Substitutions in a three-helix minibinder against a Veillonella nucleotidyltransferase

Target, a predicted nucleotidyltransferase from Veillonella (possibly one domain of it): MVQNLDVIKIKALPILKEANVSSAYIFGSHARGEATEFSDIDLLIDYGASTKSMFELSELKYKLAKALNKSVDLVSTNSLRNDYFSKQINKDKICILGE
Starting binder, a minibinder of 63 residues: SISREELRRIMREAVRVIAEKHNLSDEDYQEMEDYFAEKVEKDVDVEDVLELFLFIARELSKQ

This is the structural model for those sequences.
């Protein structure tokens, strides 16, 4: 069963706020309306000035995956480049936390 | 019911085993040990700490 964007937002927001992220976006197949029951949920996260360890990032991923009952891929806004992949993310993304 | 001291011992050993299994750098091993030491002190729900540890161990196995 493919979750709609409003459901994903409702489930993810408390976890994202607890993690003190600056903003978050859904991208990829869920944002394009192309998701299947096998699709991961792709999130673009702006951590702001905070530097998170690999383990803090894994904890965030764990909490989101548990709440959404789906695998979650996290991409940091700081990791985006001026390449095709990054451009597609910026084109498709839908804000769920922040502006 | 497991005591906090016992949980500390279990988590240190679990982290050591995983760090050796995956050949973590000294820096990553120290970060993992510090991270779980903090979890044990602040988060009293043993099941949540253990579930998180197992999740991270599985993520390391995917590399």

Nucleotidyltransferases are enzymes that transfer a nucleotide-derived group onto another molecule. The site used here is mostly helical and runs from Ser53 to Lys66 of the target. It offers a nonpolar, aromatic patch at Met54, Phe55 and Tyr62, set among charged side chains: the acids Glu56 and Glu59, and the bases Lys61, Lys63 and Lys66.

The binder meets it with helices 2 and 3. From helix 2, Glu31, Met32 and Tyr35 lie against the target's Phe55, and Lys39 forms a salt bridge with the target's Glu59. From helix 3, Leu52, Phe55 and Ile56 supply nonpolar contacts, while Glu51 and Glu59 pair with target lysines.

Structures and binding outcomes alike are computed, read from modelled complexes and how favorable their interfaces look; nothing is measured, and whether any of these designs really binds is unknown. Each mutant is built on the template, the best design so far, which changes only when a mutant is predicted to be better.

1. The first mutant carries E31D, on helix 2 of the binder. In the template, Glu31 lies against the target's Phe55. As a prediction, E31D makes the binder bind the target about as well as before, so the template stays. Asp31 still rests against Phe55. The substitution keeps the negative charge and shortens the side chain only slightly, which probably explains why so little changes.

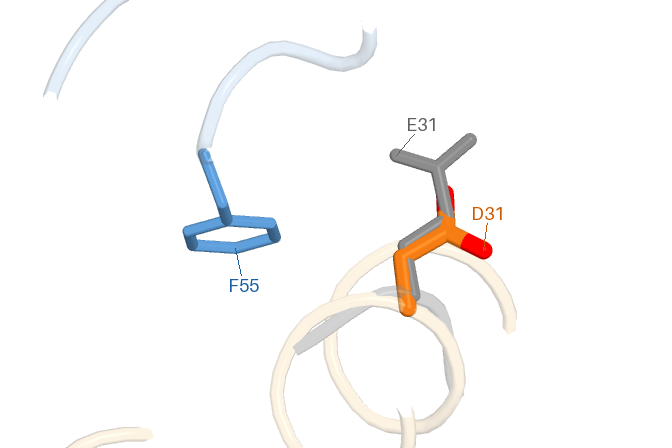
Close-up of E31D, with the old side chain in gray, the new one in orange and the target's Phe55 in blue. Dashes in these pictures mark polar contacts in a single prediction; a bond that most other predictions lack is treated as absent in the text.

2. The next substitution is D28E, near the start of helix 2. The binder's Asp28 sits at the edge of the interface and only grazes the target's Phe55. If D28E is introduced, the predicted verdict for binding is no real change, and the template is kept. Glu28 grazes Phe55 just as lightly, while the binder's Glu51 now also lies against the target's Tyr62. A charge-preserving substitution at so peripheral a position likely has little to act on.

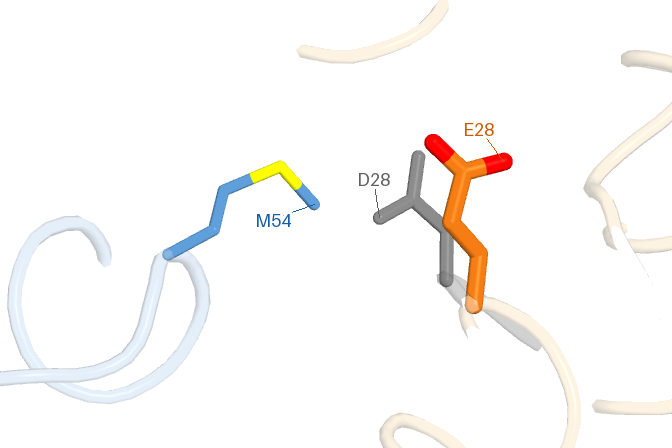
Close-up of D28E, with the target's Met54.

3. L52R falls in the middle of helix 3. The binder's Leu52 makes nonpolar contact with the target's Glu59 and Tyr62. With L52R, the binder is predicted to rank below the template, which stands. The model does not place this mutant confidently on the site, so no new contacts can be read. A plausible reason is that a charged side chain replaces a nonpolar one where the template relies on nonpolar contact.

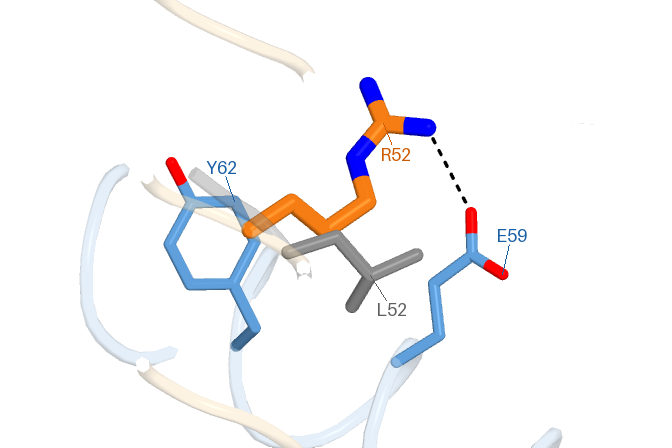
Close-up of L52R, with the target's Glu59 and Tyr62.

4. F55L lies one turn further along helix 3. The binder's Phe55, not to be confused with the target's residue of the same name and number, lies against the target's Lys61 and Tyr62. If F55L goes ahead, the template is predicted to remain the better binder, and it is retained. Again the mutant has no reliably modelled interface. Leucine is still nonpolar, so the likely loss is the size and aromatic character of the ring.

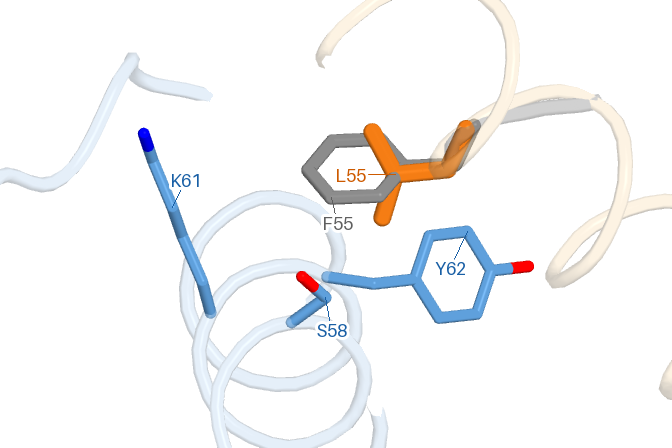
Close-up of F55L, laid onto the pose of the earlier design, with the target's Ser58, Lys61 and Tyr62.

5. L52F returns to position 52 of the binder, where Leu52 touches the target's Glu59 and Tyr62. The prediction is that L52F makes it bind the target about equally well, and the template does not change. Phe52 keeps both contacts and adds the target's Ser58. Elsewhere, the binder's Glu51 gains contact with Tyr62, and its Ile56 gives up Ser58. Phenylalanine is larger but still nonpolar, which may be why the position tolerates it.

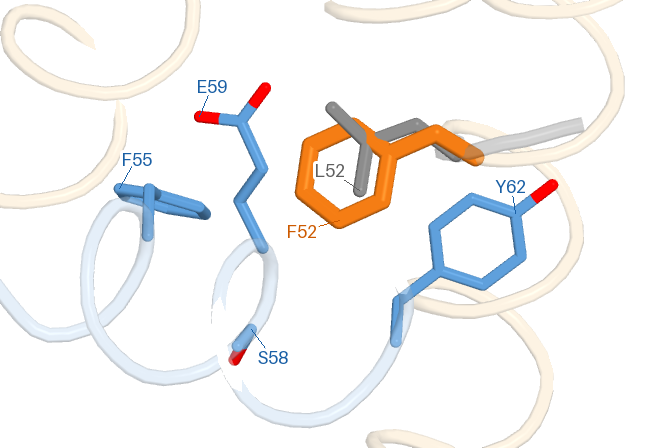
Close-up of L52F, with the target's Phe55, Ser58, Glu59 and Tyr62.

6. D48E sits near the start of helix 3. The binder's Asp48 comes only marginally close to the target's Lys66. If D48E is introduced, the predicted verdict is improvement, and the mutant becomes the template, with Glu48 carried forward. Glu48 now brushes the target's Tyr62 instead, and the binder's Glu51 lies against Tyr62 while keeping its polar contacts. That Glu51 contact also appears with D28E and L52F, neither of which is predicted to help, so the contacts do not really explain the gain.

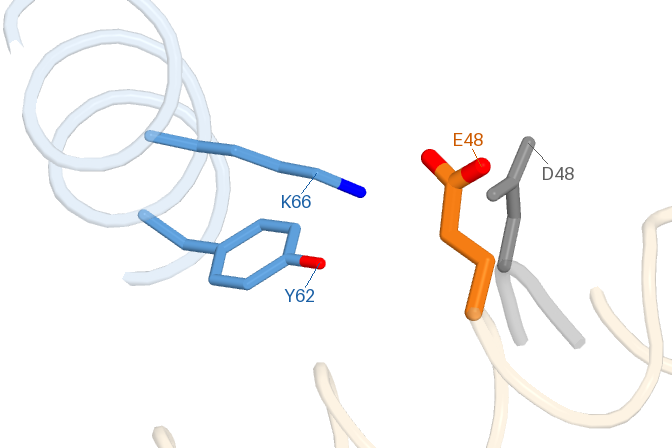
Close-up of D48E, with the target's Tyr62 and Lys66.

7. This mutant combines E51A, L52Y and E59D, all on helix 3. In the template, Glu51 has a hydrogen bond to the target's Tyr62, contact with its ring and a salt bridge with Lys66; Leu52 touches Glu59 and Tyr62; and the binder's Glu59 pairs with the target's Lys61. With the three together, the binder is predicted to rank far below the template, which is kept. No trustworthy interface is modelled. Alanine cannot make the charged contacts of Glu51, which may contribute, but the three effects cannot be separated.

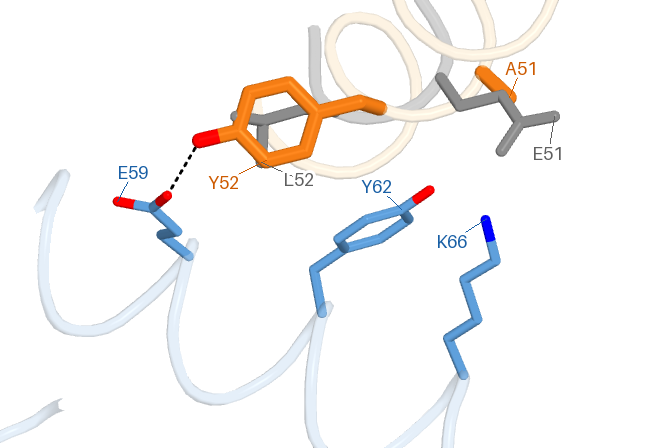
Close-up of L52Y and E51A, with the target's Glu59, Tyr62 and Lys66.

8. M32L, L52E and F55H are introduced together. The binder's Met32, on helix 2, touches the target's Phe55; on helix 3, Leu52 touches Glu59 and Tyr62, and Phe55 touches Lys61 and Tyr62. If this set goes ahead, the template is predicted to be by far the better binder, and it remains in place. The mutant's pose is too uncertain to give contacts. L52E puts a negative charge where Leu52 meets the target's Glu59, a likely source of repulsion, though the share of each substitution is unknown.

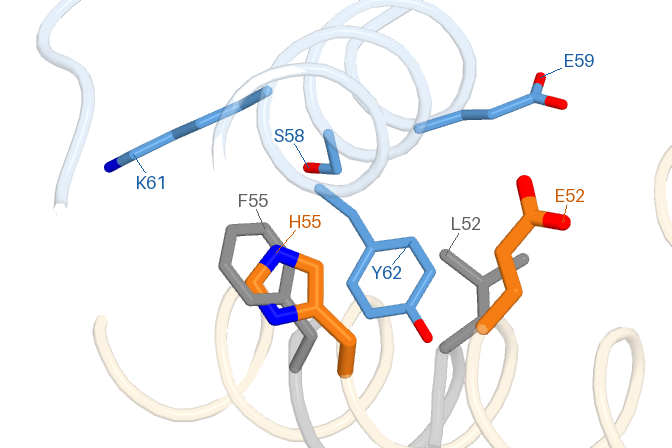
Close-up of F55H and L52E, with the target's Ser58, Glu59, Lys61 and Tyr62.

9. Y35F is a single substitution in the middle of helix 2. The binder's Tyr35 lies against the target's Phe55 and Glu59 and has a hydrogen bond to Glu59. As a prediction, Y35F makes the binder bind the target far better, and Phe35 joins Glu48 in the template. The hydrogen bond is gone, but the ring still lies against Phe55 and Glu59 and now also meets Glu56. Removing the hydroxyl leaves a wholly nonpolar ring, which probably suits the contact with Phe55 better than the hydrogen bond did.

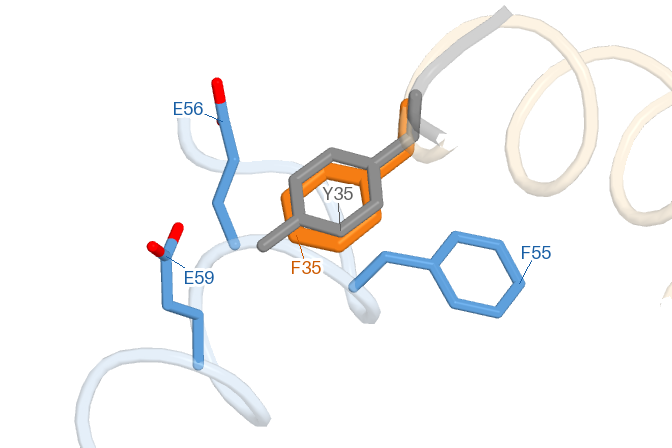
Close-up of Y35F, with the target's Phe55, Glu56 and Glu59.

10. E27R, L50F and L52S come as a set. The binder's Glu27, on helix 2, and Leu50, on helix 3, have no steady contact with the target, whereas Leu52 touches Glu59 and Tyr62. If the set is introduced, the predicted verdict is severe impairment, and the template holds. Arg27 and Phe50 still make no steady contact. Ser52 hydrogen-bonds to the target's Glu59 and touches Tyr62, Asp28 reaches Met54, and Glu48 forms a salt bridge with Lys66. These added contacts do not rescue the mutant; the small, polar serine may be part of the reason, but the set does not isolate it.

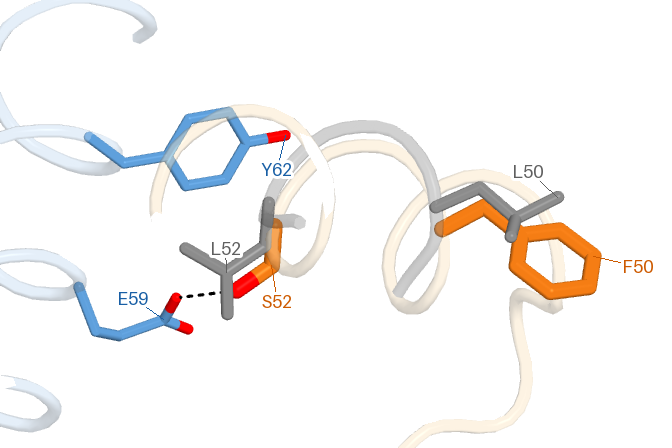
Close-up of L52S and L50F, with the target's Glu59 and Tyr62.

11. L52V tests position 52 on its own again, with Leu52 of the template touching the target's Glu59 and Tyr62. With L52V, the binder is predicted to rank below the template, which is unchanged. Val52 touches the same two target residues, so the list of contacts alone does not account for the drop. Valine is smaller than leucine, and it probably fills the space less well.

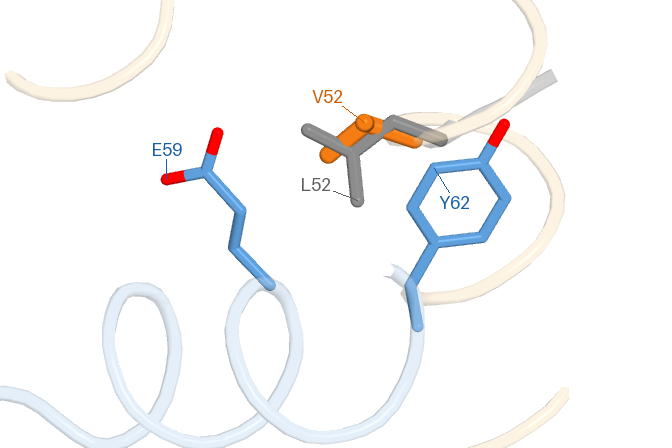
Close-up of L52V, with the target's Glu59 and Tyr62.

12. E51D shortens an acid on helix 3. The binder's Glu51 has a hydrogen bond to the target's Tyr62, contact with its ring and a salt bridge with Lys66. If E51D goes ahead, the template is predicted to be roughly matched, and it is not replaced. Asp51 keeps only the contact with Tyr62; the shorter side chain presumably falls short of Lys66. The prediction suggests that the polar contacts of Glu51 add little that this design cannot do without.

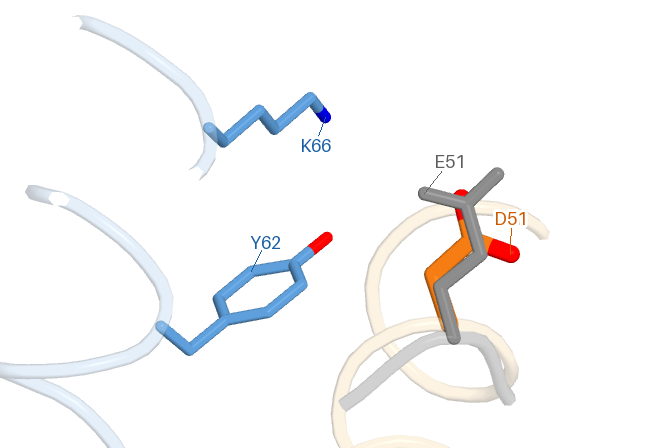
Close-up of E51D, with the target's Tyr62 and Lys66.

13. D28M, L52I and E59R are combined. The binder's Asp28 skims the target's Phe55, Leu52 touches Glu59 and Tyr62, and the binder's Glu59 forms a salt bridge with Lys61. The prediction is that the set makes it bind the target worse, and the template is retained. Met28 contacts the target's Met54 and Phe55, and Ile52 keeps both contacts of Leu52. Lys39 now lies against the target's Glu59, and Glu48 pairs with Lys63. Arg59, however, places a positive charge close to the target's Lys61, a likely penalty, though the set does not prove it is the cause.

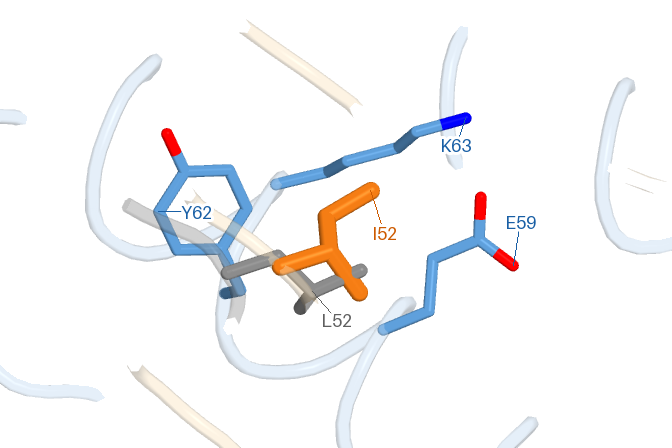
Close-up of L52I, with the target's Glu59, Tyr62 and Lys63.

14. E48T replaces the glutamate now at position 48, on helix 3, which just brushes the target's Tyr62. If E48T is introduced, the predicted verdict is no clear change, and the template keeps Glu48. Thr48 brushes Tyr62 in the same way. Since an uncharged side chain does about as well here, the earlier gain from D48E probably does not depend on the negative charge of glutamate.

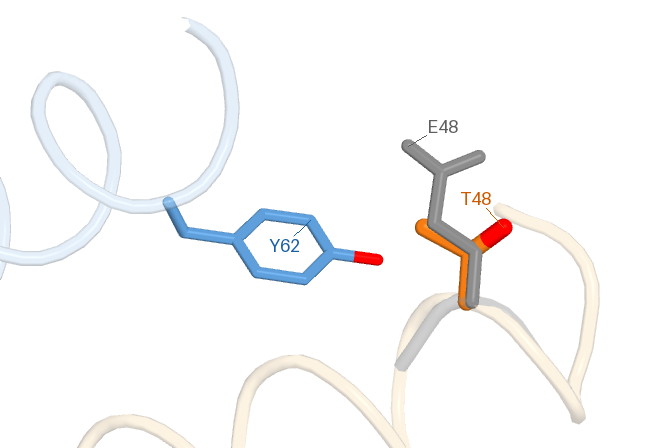
Close-up of E48T, with the target's Tyr62.

15. E31V, L52F and I56Y go in together. On helix 2, the binder's Glu31 lies against the target's Phe55; on helix 3, Leu52 touches Glu59 and Tyr62, and Ile56 touches Phe55 and Ser58. With these three, the binder is predicted to rank far below the template, which stays. Val31 keeps its contact, Phe52 adds Ser58, and Tyr56 meets Met54 and Phe55. But Phe35 loses the target's Glu56 and Glu59, and the binder's Asp43 comes close to Glu59, like charge facing like. L52F alone is predicted to be neutral in an earlier template, so the bulkier Tyr56 may be what disturbs Phe35, but this is not isolated.

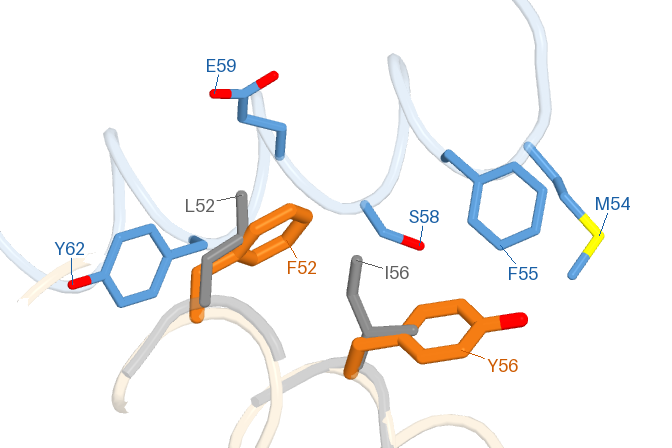
Close-up of L52F and I56Y, with the target's Met54, Phe55, Ser58, Glu59 and Tyr62.

16. I18V, E33I and E38R form another set. The binder's Ile18, on helix 1, and its Glu33 and Glu38, on helix 2, have no steady contact with the target. If the set goes ahead, the template is predicted to be outperformed, and all three substitutions are carried forward. Val18 and Ile33 still make no steady contact, while Arg38 forms a salt bridge with the target's Glu56. Swapping a negative charge for a positive one near that acid is a likely contributor, but the set does not separate it from the other two.

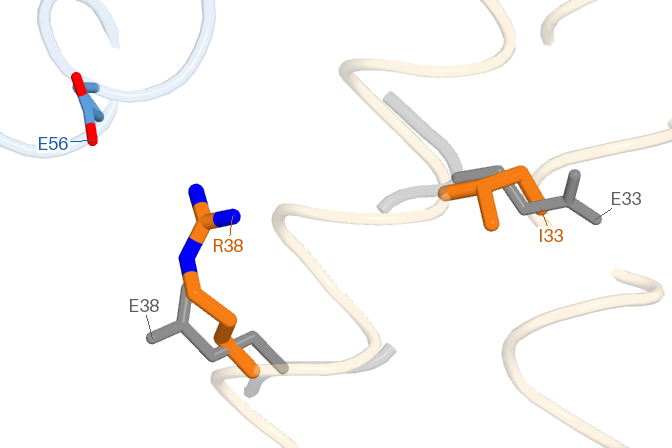
Close-up of E38R and E33I, with the target's Glu56.

The last template is the best design overall. It differs from the starting binder by I18V, E33I, Y35F, E38R and D48E, and is predicted to bind far better, with a confidently modelled interface.

Final binder: SISREELRRIMREAVRVVAEKHNLSDEDYQEMIDFFARKVEKDVDVEEVLELFLFIARELSKQ

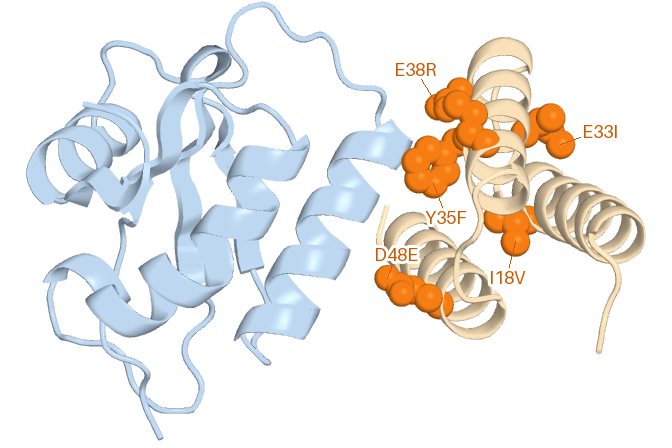
The whole final complex, with the target in pale blue, the binder in pale orange and the side chains that differ from the start as orange spheres.

What the predictions favor for this target is a nonpolar center with matched charges around it. At position 35 of the binder, facing the target's Phe55, they favor phenylalanine over tyrosine; this is the clearest single lesson. Position 52, against Glu59 and Tyr62, wants a sizeable nonpolar side chain: leucine and phenylalanine serve about equally when tested alone, while valine and arginine are predicted to be worse. Tyrosine, glutamate, serine and isoleucine appear there only in sets that do worse. Position 55 wants phenylalanine, since leucine loses ground. Met32 and Ile56 also contact Phe55, but they are changed only within losing sets, so their own weight is unsettled.

Around this center, positive side chains suit the target's Glu56 and Glu59, as Arg38 and Lys39 of the binder show, though the benefit of Arg38 is not isolated. A negative residue at position 59 fits the target's Lys61, and arginine there is best avoided, with the same caution. Position 51 accepts either acid, and positions 28 and 31 tolerate a swap between acids. At position 48, glutamate is favored over aspartate, yet threonine does about as well, for reasons the contacts leave open. Above all, the predictions advise against trading nonpolar contact at the center for an extra polar one, and against placing like charges face to face.